Interviewer: How does a small protein grip a helical surface where charged and polar side chains mingle with a few greasy ones? That is the problem posed by this site on a fungal oxo-4-hydroxy-4-carboxy-5-ureidoimidazoline decarboxylase domain-containing protein.

The target sequence is: MASLPPISSLPSLDTEERARVLDTLFEPCRQLHTLSVSLLREKTFSAYDELINAVGNQLRGLFESDLESDAKWLDSILSAHPRLGEKKVDSEQSRKEQAQLNQGDPNEAEKLAELNRKYEETFPGLRYVVFVNGRSRPVIMQDMQRRIERGDLRQEKLDAIQAMCDIASDRAKKLGG

The starting minibinder, 63 residues long, is: DYDFLFRFLQKMDLEEIFDFFKENAKEPHLAGILEKLKEIPGITKEQALEIIKKEFDEERRRQ

The two are predicted to dock like this:
Amino acid sequence: MASLPPISSLPSLDTEERARVLDTLFEPCRQLHTLSVSLLREKTFSAYDELINAVGNQLRGLFESDLESDAKWLDSILSAHPRLGEKKVDSEQSRKEQAQLNQGDPNEAEKLAELNRKYEETFPGLRYVVFVNGRSRPVIMQDMQRRIERGDLRQEKLDAIQAMCDIASDRAKKLGG
Amino acid sequence: DYDFLFRFLQKMDLEEIFDFFKENAKEPHLAGILEKLKEIPGITKEQALEIIKKEFDEERRRQ
């Protein structure tokens, strides 16, 4: 079972251990390790939510940057999450979070796959990221459709960053961090 | 972009720098840098960054 170390121990962890904390809270992603492993060594956090907010601020910094390389780095990090409803999911945490959504009508699974394709056509380089928070598949699919219709790439990136932080915060609570 | 990577490598300590290159060793240029860093016993962060900067600048010129 995945677990989180006490927040006070982070500065004494080695780099691989800190990278594993990032993978647990977010998703396995080399670009996130490059962005954030030194942050976890350099700052003292009193709670995992403070750490998560600090990482979120780094991501928003990449979002606000005028450098194309920062934008590409952000896109790589945002696309590390599995597609909603995907049967082959790399992380245990994502599998648990999606289990409720994957119970159900095969016709809705196909509709969800089509929405993922439409989303990614509308927002090249992004995947739909949402903190499901117990919501039903129809509610989530309605949100996906609304965001596709909105068509606002910059708002989608901001929403994705916030969703990653919300997911990480939920994971921290459930893992006792 | 090597200027981007160098900016973040400067923030890292030596262990973090080595782990970055190990994690990205599928790229031959980065693997080559890792091997050069390993060849210097007791390497300091300053020495590592100097080697990395030189290698990034050389690769940029080849492009």

Designer: The binder meets it mainly with its first two helices and the loop between them. All the structures and binding changes here are computed predictions, not experimental observations. Each step is compared with the baseline, the best design up to that point.

Interviewer: The first mutation is K11R, in helix 1, where the lysine makes a backbone hydrogen bond to target R41. What happens?

Designer: It comes out behind in the prediction, so K11 stays. The variant has no reliable placement on the target, leaving it unclear why a swap that preserves charge should hurt.

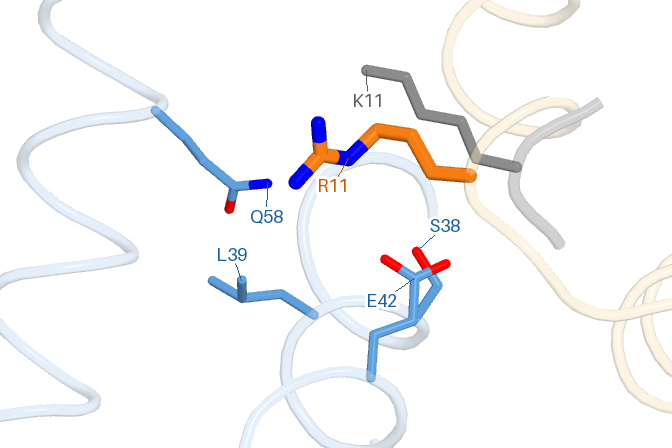
K11R near target S38, L39, E42 and Q58, with the old side chain gray, the new one orange and target residues blue. These views use one predicted model apiece and draw its polar contacts as dashes; a bond that most other predictions lack is treated as absent in the text.

Interviewer: In the loop, binder D13 rests against target R41 and forms a salt bridge with it. What about D13E?

Designer: That is expected to be a weaker binder, and its position on the target is uncertain. Glutamate keeps the charge but adds a carbon, so reach or loop shape may matter here.

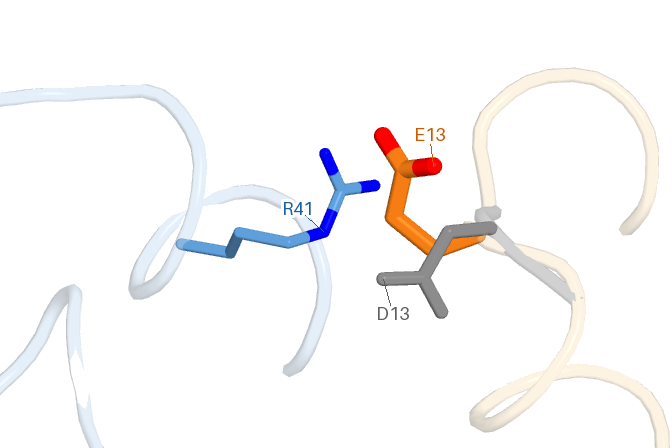
D13E laid onto the earlier design's pose, beside target R41.

Interviewer: L5, in the binder's first helix, lies against target W73. How does L5Y fare?

Designer: It comes out ahead in the prediction and becomes the baseline. Tyrosine still meets W73, and binder F8 gains contact with target T34. A flat aromatic ring plausibly suits tryptophan, though the new hydroxyl could also contribute.

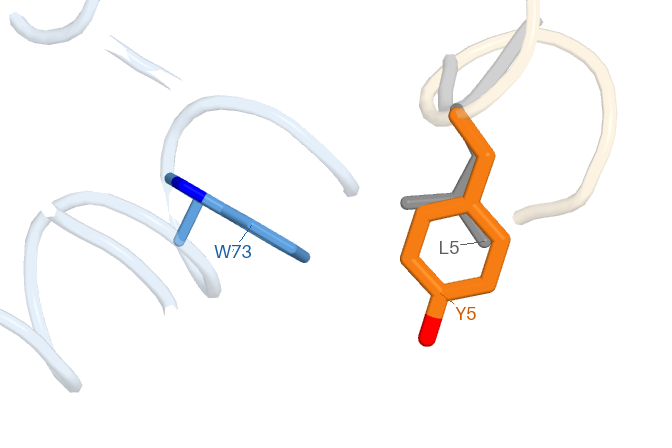
L5Y beside target W73.

Interviewer: In helix 2, binder N24 hydrogen-bonds to target R30. What does N24Q do?

Designer: The prediction puts it behind. Glutamine keeps the hydrogen bond, and binder E27 even gains a salt bridge with R30, so the contacts don't explain the loss.

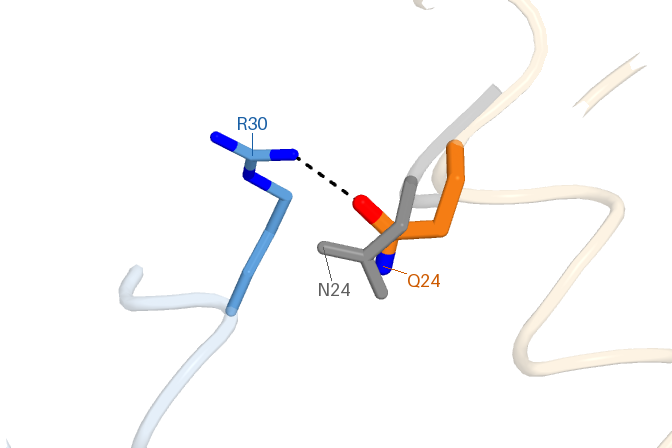
N24Q beside target R30.

Interviewer: And D57E, in the binder's fourth helix, where the aspartate has no lasting contact with the target?

Designer: Predicted binding is essentially unchanged, and the baseline keeps D57. Glutamate doesn't engage the target either, which fits a mild change away from the interface.

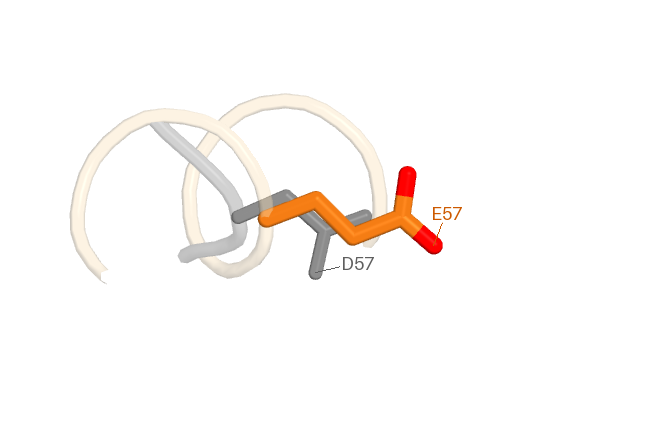
D57E, with no target residue close enough to be drawn.

Interviewer: Binder E15, in helix 2, touches and hydrogen-bonds to target T15, near the like charge of target D14. What about E15M?

Designer: A weaker binder is expected. Methionine only grazes T15, and the hydrogen bonds disappear. They seem to be worth more than any relief from charge repulsion.

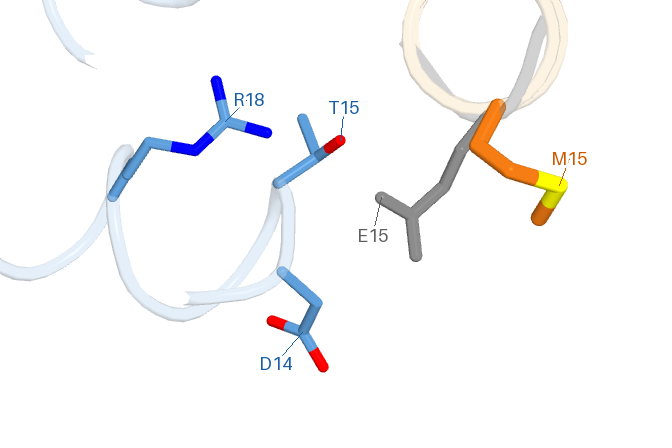
E15M with target D14, T15 and R18.

Interviewer: On the same helix, F20 sits against target T34. How does F20L compare?

Designer: It falls behind in the prediction. Leucine still reaches T34, but probably covers that patch less fully than the broad phenyl ring.

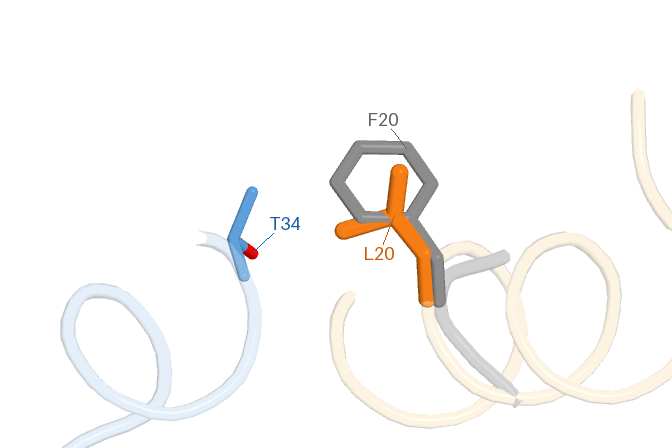
F20L beside target T34.

Interviewer: Back in the binder's loop, D13 pairs with target R41. What follows from D13P?

Designer: This is expected to be a much weaker binder, with no dependable bound arrangement. Proline removes the charge and restricts the backbone. Taken with D13E, that suggests the loop needs both the acid and aspartate's particular geometry.

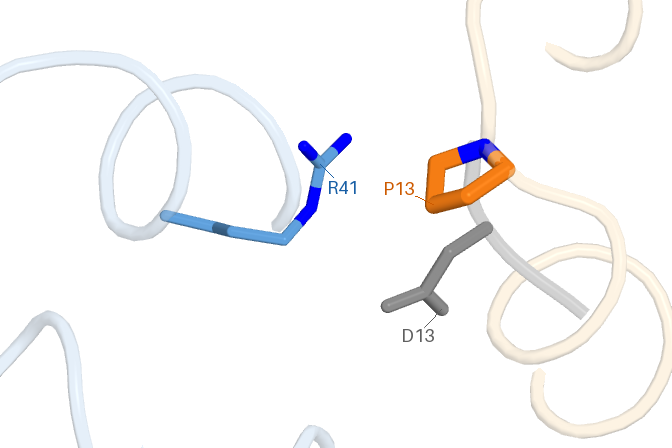
D13P beside target R41.

Interviewer: What about N24D, at the asparagine that hydrogen-bonds to target R30?

Designer: It comes out behind in the prediction. An acid near arginine sounds attractive, but the modelled complex is too uncertain to show any pairing or to explain the result.

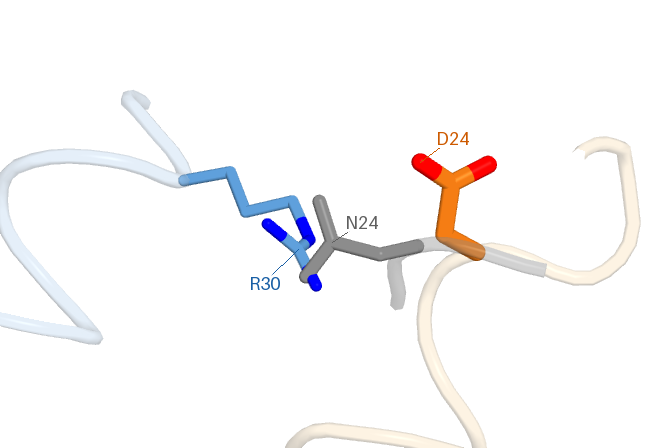
N24D beside target R30.

Interviewer: Next is F20H+E23H, in helix 2. F20 contacts target T34, while E23 leans on target H33 and hydrogen-bonds to it.

Designer: The pair lands far behind in the prediction, without a trustworthy placement. It may sacrifice both nonpolar packing and a well-placed hydrogen bond, but the two effects can't be separated.

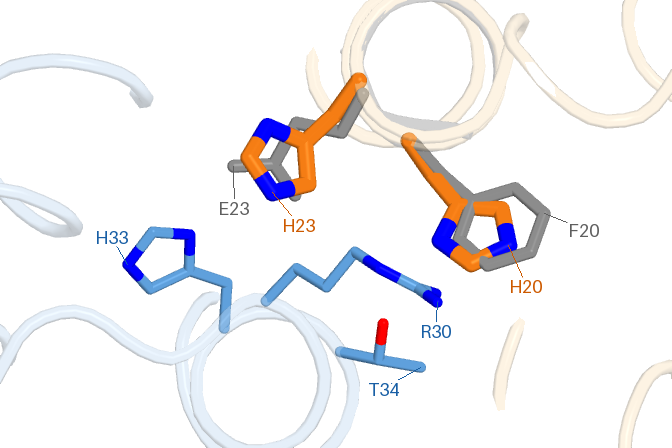
F20H+E23H laid onto the earlier design's pose, with target R30, H33 and T34.

Interviewer: And F8V+E23Y? In helix 1, F8 touches target T34 and L35, while binder E23 has its bond to target H33.

Designer: A much weaker binder is expected, and no convincing complex emerges. Valine is smaller than phenylalanine and a poor helix former, while tyrosine puts a bulky ring in place of an acid. Either or both could be responsible.

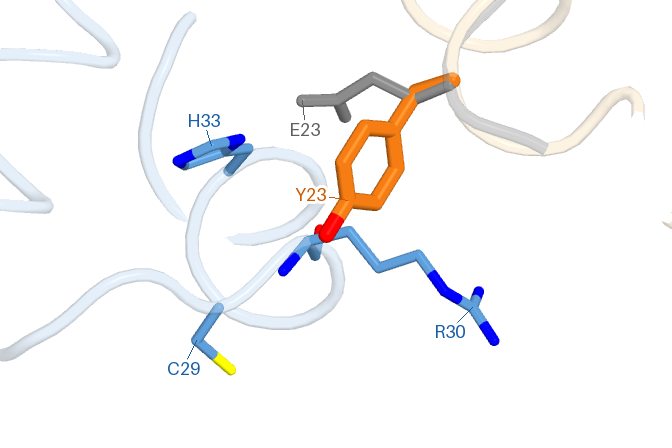
E23Y laid onto the earlier design's pose, with target C29, R30 and H33.

Interviewer: Binder D19, in helix 2, touches target T15 and lies near the target's E16, another acid. What does D19F do?

Designer: It comes out far ahead in the prediction and joins L5Y in the baseline. The ring lies across target T15, E16, A19 and H33. The likely benefit is twofold: a repulsion disappears, and a large nonpolar side chain covers more surface. Even polar residues offer carbon atoms to pack against.

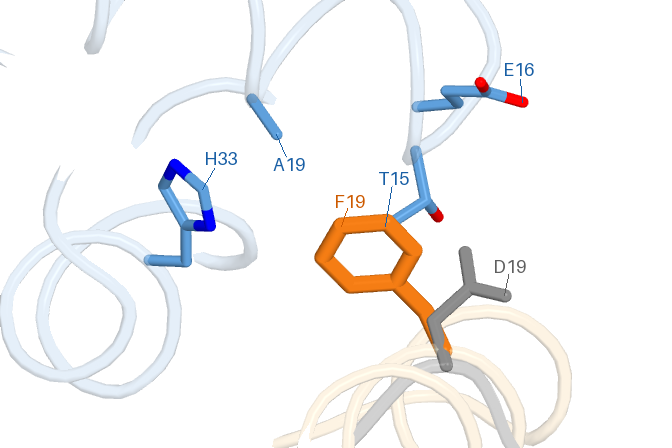
D19F with target T15, E16, A19 and H33.

Interviewer: Now consider F8N+K26D. In this baseline F8 touches target L35, and K26, in a binder loop, has no steady partner on the target.

Designer: That is expected to be a stronger binder, and both mutations carry forward. N8 rests against target T34, and D26 forms a salt bridge with target R30. Binder R7 gains a hydrogen bond to target S69, and binder E23 a backbone hydrogen bond to R30, while binder N24 loses its bond to that arginine. Reversing the charge near R30 plausibly helps, but neither mutation is seen alone, so neither can claim the credit.

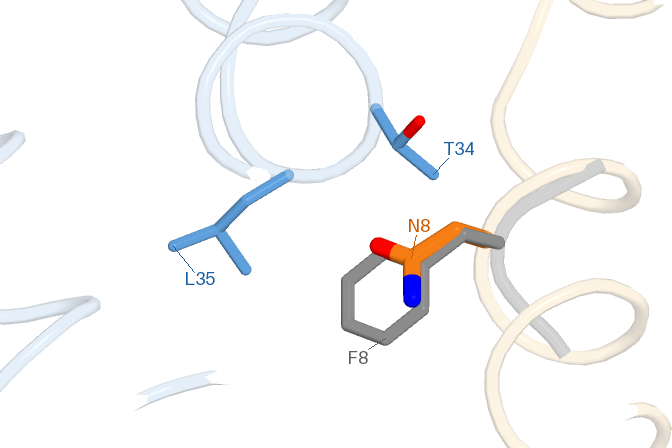
F8N with target T34 and L35.

Interviewer: What about E23N+D26Q? Binder E23 touches and hydrogen-bonds to both target R30 and H33, and D26 has that salt bridge.

Designer: In the prediction, this step trails the baseline. N23 still touches R30 and bonds to H33, but loses the backbone bond, while Q26 merely brushes R30. Binder E15 also stops packing against target T15. A looser hold on R30 is a reasonable explanation, with both mutations implicated.

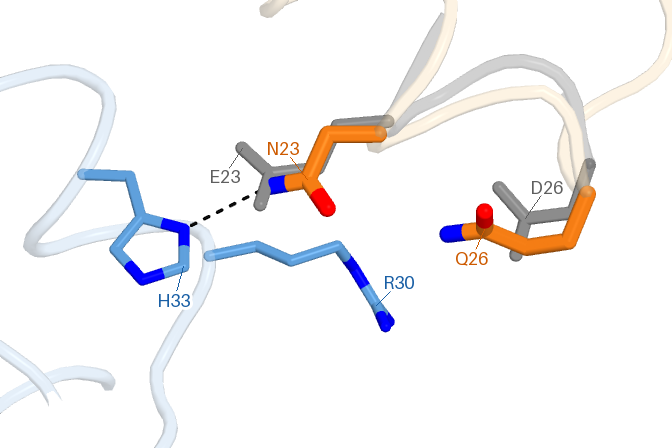
E23N+D26Q with target R30 and H33.

Interviewer: Binder E15 lies against target T15 and hydrogen-bonds to it, close to target D14. How does E15D fare?

Designer: The prediction is about level, and E15 stays. Aspartate keeps the hydrogen bond while giving up the packing and the close approach to D14. Alongside E15M, this points to the hydrogen bond as the useful feature.

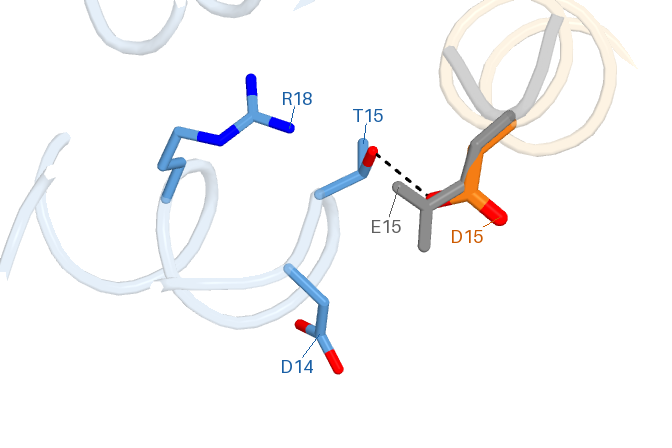
E15D with target D14, T15 and R18.

Interviewer: Then E16P+E23L, in helix 2. The binder's E16 contacts target T15, S38 and R41, with salt bridges to target R18 and R41. Its E23 engages target R30 and H33.

Designer: This comes out far behind in the prediction, with no secure placement. Neither replacement can make glutamate's polar side-chain contacts, and proline may also distort the helix. How the cost divides between them is unknown.

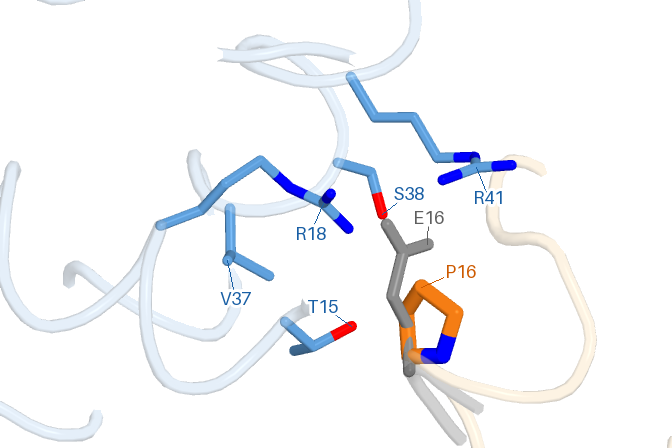
E16P with target T15, R18, V37, S38 and R41.

Interviewer: Binder Y5 sits against target W73. What does Y5F do?

Designer: It is expected to be a weaker binder, although phenylalanine still meets W73. With tyrosine favored over both leucine and phenylalanine, the hydroxyl appears to matter, but the contacts don't reveal why.

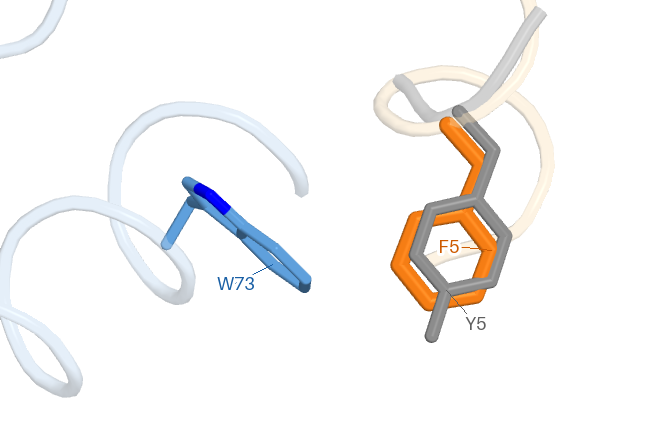
Y5F beside target W73.

Interviewer: Which design is best overall?

Designer: The one carrying L5Y+F8N+D19F+K26D, which is expected to be a much stronger binder than the starting design and has a confidently predicted interface.

Its sequence is: DYDFYFRNLQKMDLEEIFFFFKENADEPHLAGILEKLKEIPGITKEQALEIIKKEFDEERRRQ

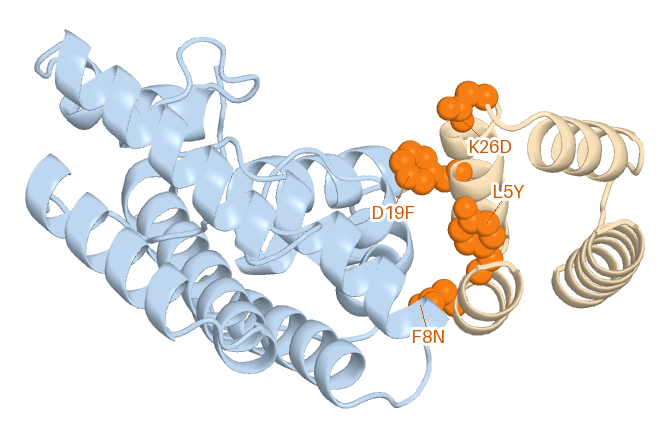
The whole final complex, with the target pale blue, the binder pale orange and the side chains that differ from the start as orange spheres.

Interviewer: So what does this target want from a binder?

Designer: The predictions favor aromatic rings at three binder positions: tyrosine at 5 against target W73, phenylalanine at 20 against target T34, and phenylalanine at 19 across target T15, E16, A19 and H33. That ring at 19 brings the largest predicted gain.

Around the rings, they favor acids facing the target's arginines: binder D13 with R41, binder E16 with R18 and R41, and binder D26 with R30. Binder E23 links target R30 and H33, though the evidence for positions 16, 23 and 26 comes only from paired mutations. Position 15 takes either acid as a hydrogen-bond partner for target T15. Binder F4 and R7 hold the region around target D70 but are never varied, and position 8 need not be aromatic, at least alongside D26.

The predictions disfavor proline in the contact loop and possibly in helix 2, an acid at 19, and trading the hydrogen bond at 15 for a greasy side chain. They also argue against assuming that a similar residue is a safe one, since K11R, D13E, N24Q and Y5F all come out behind.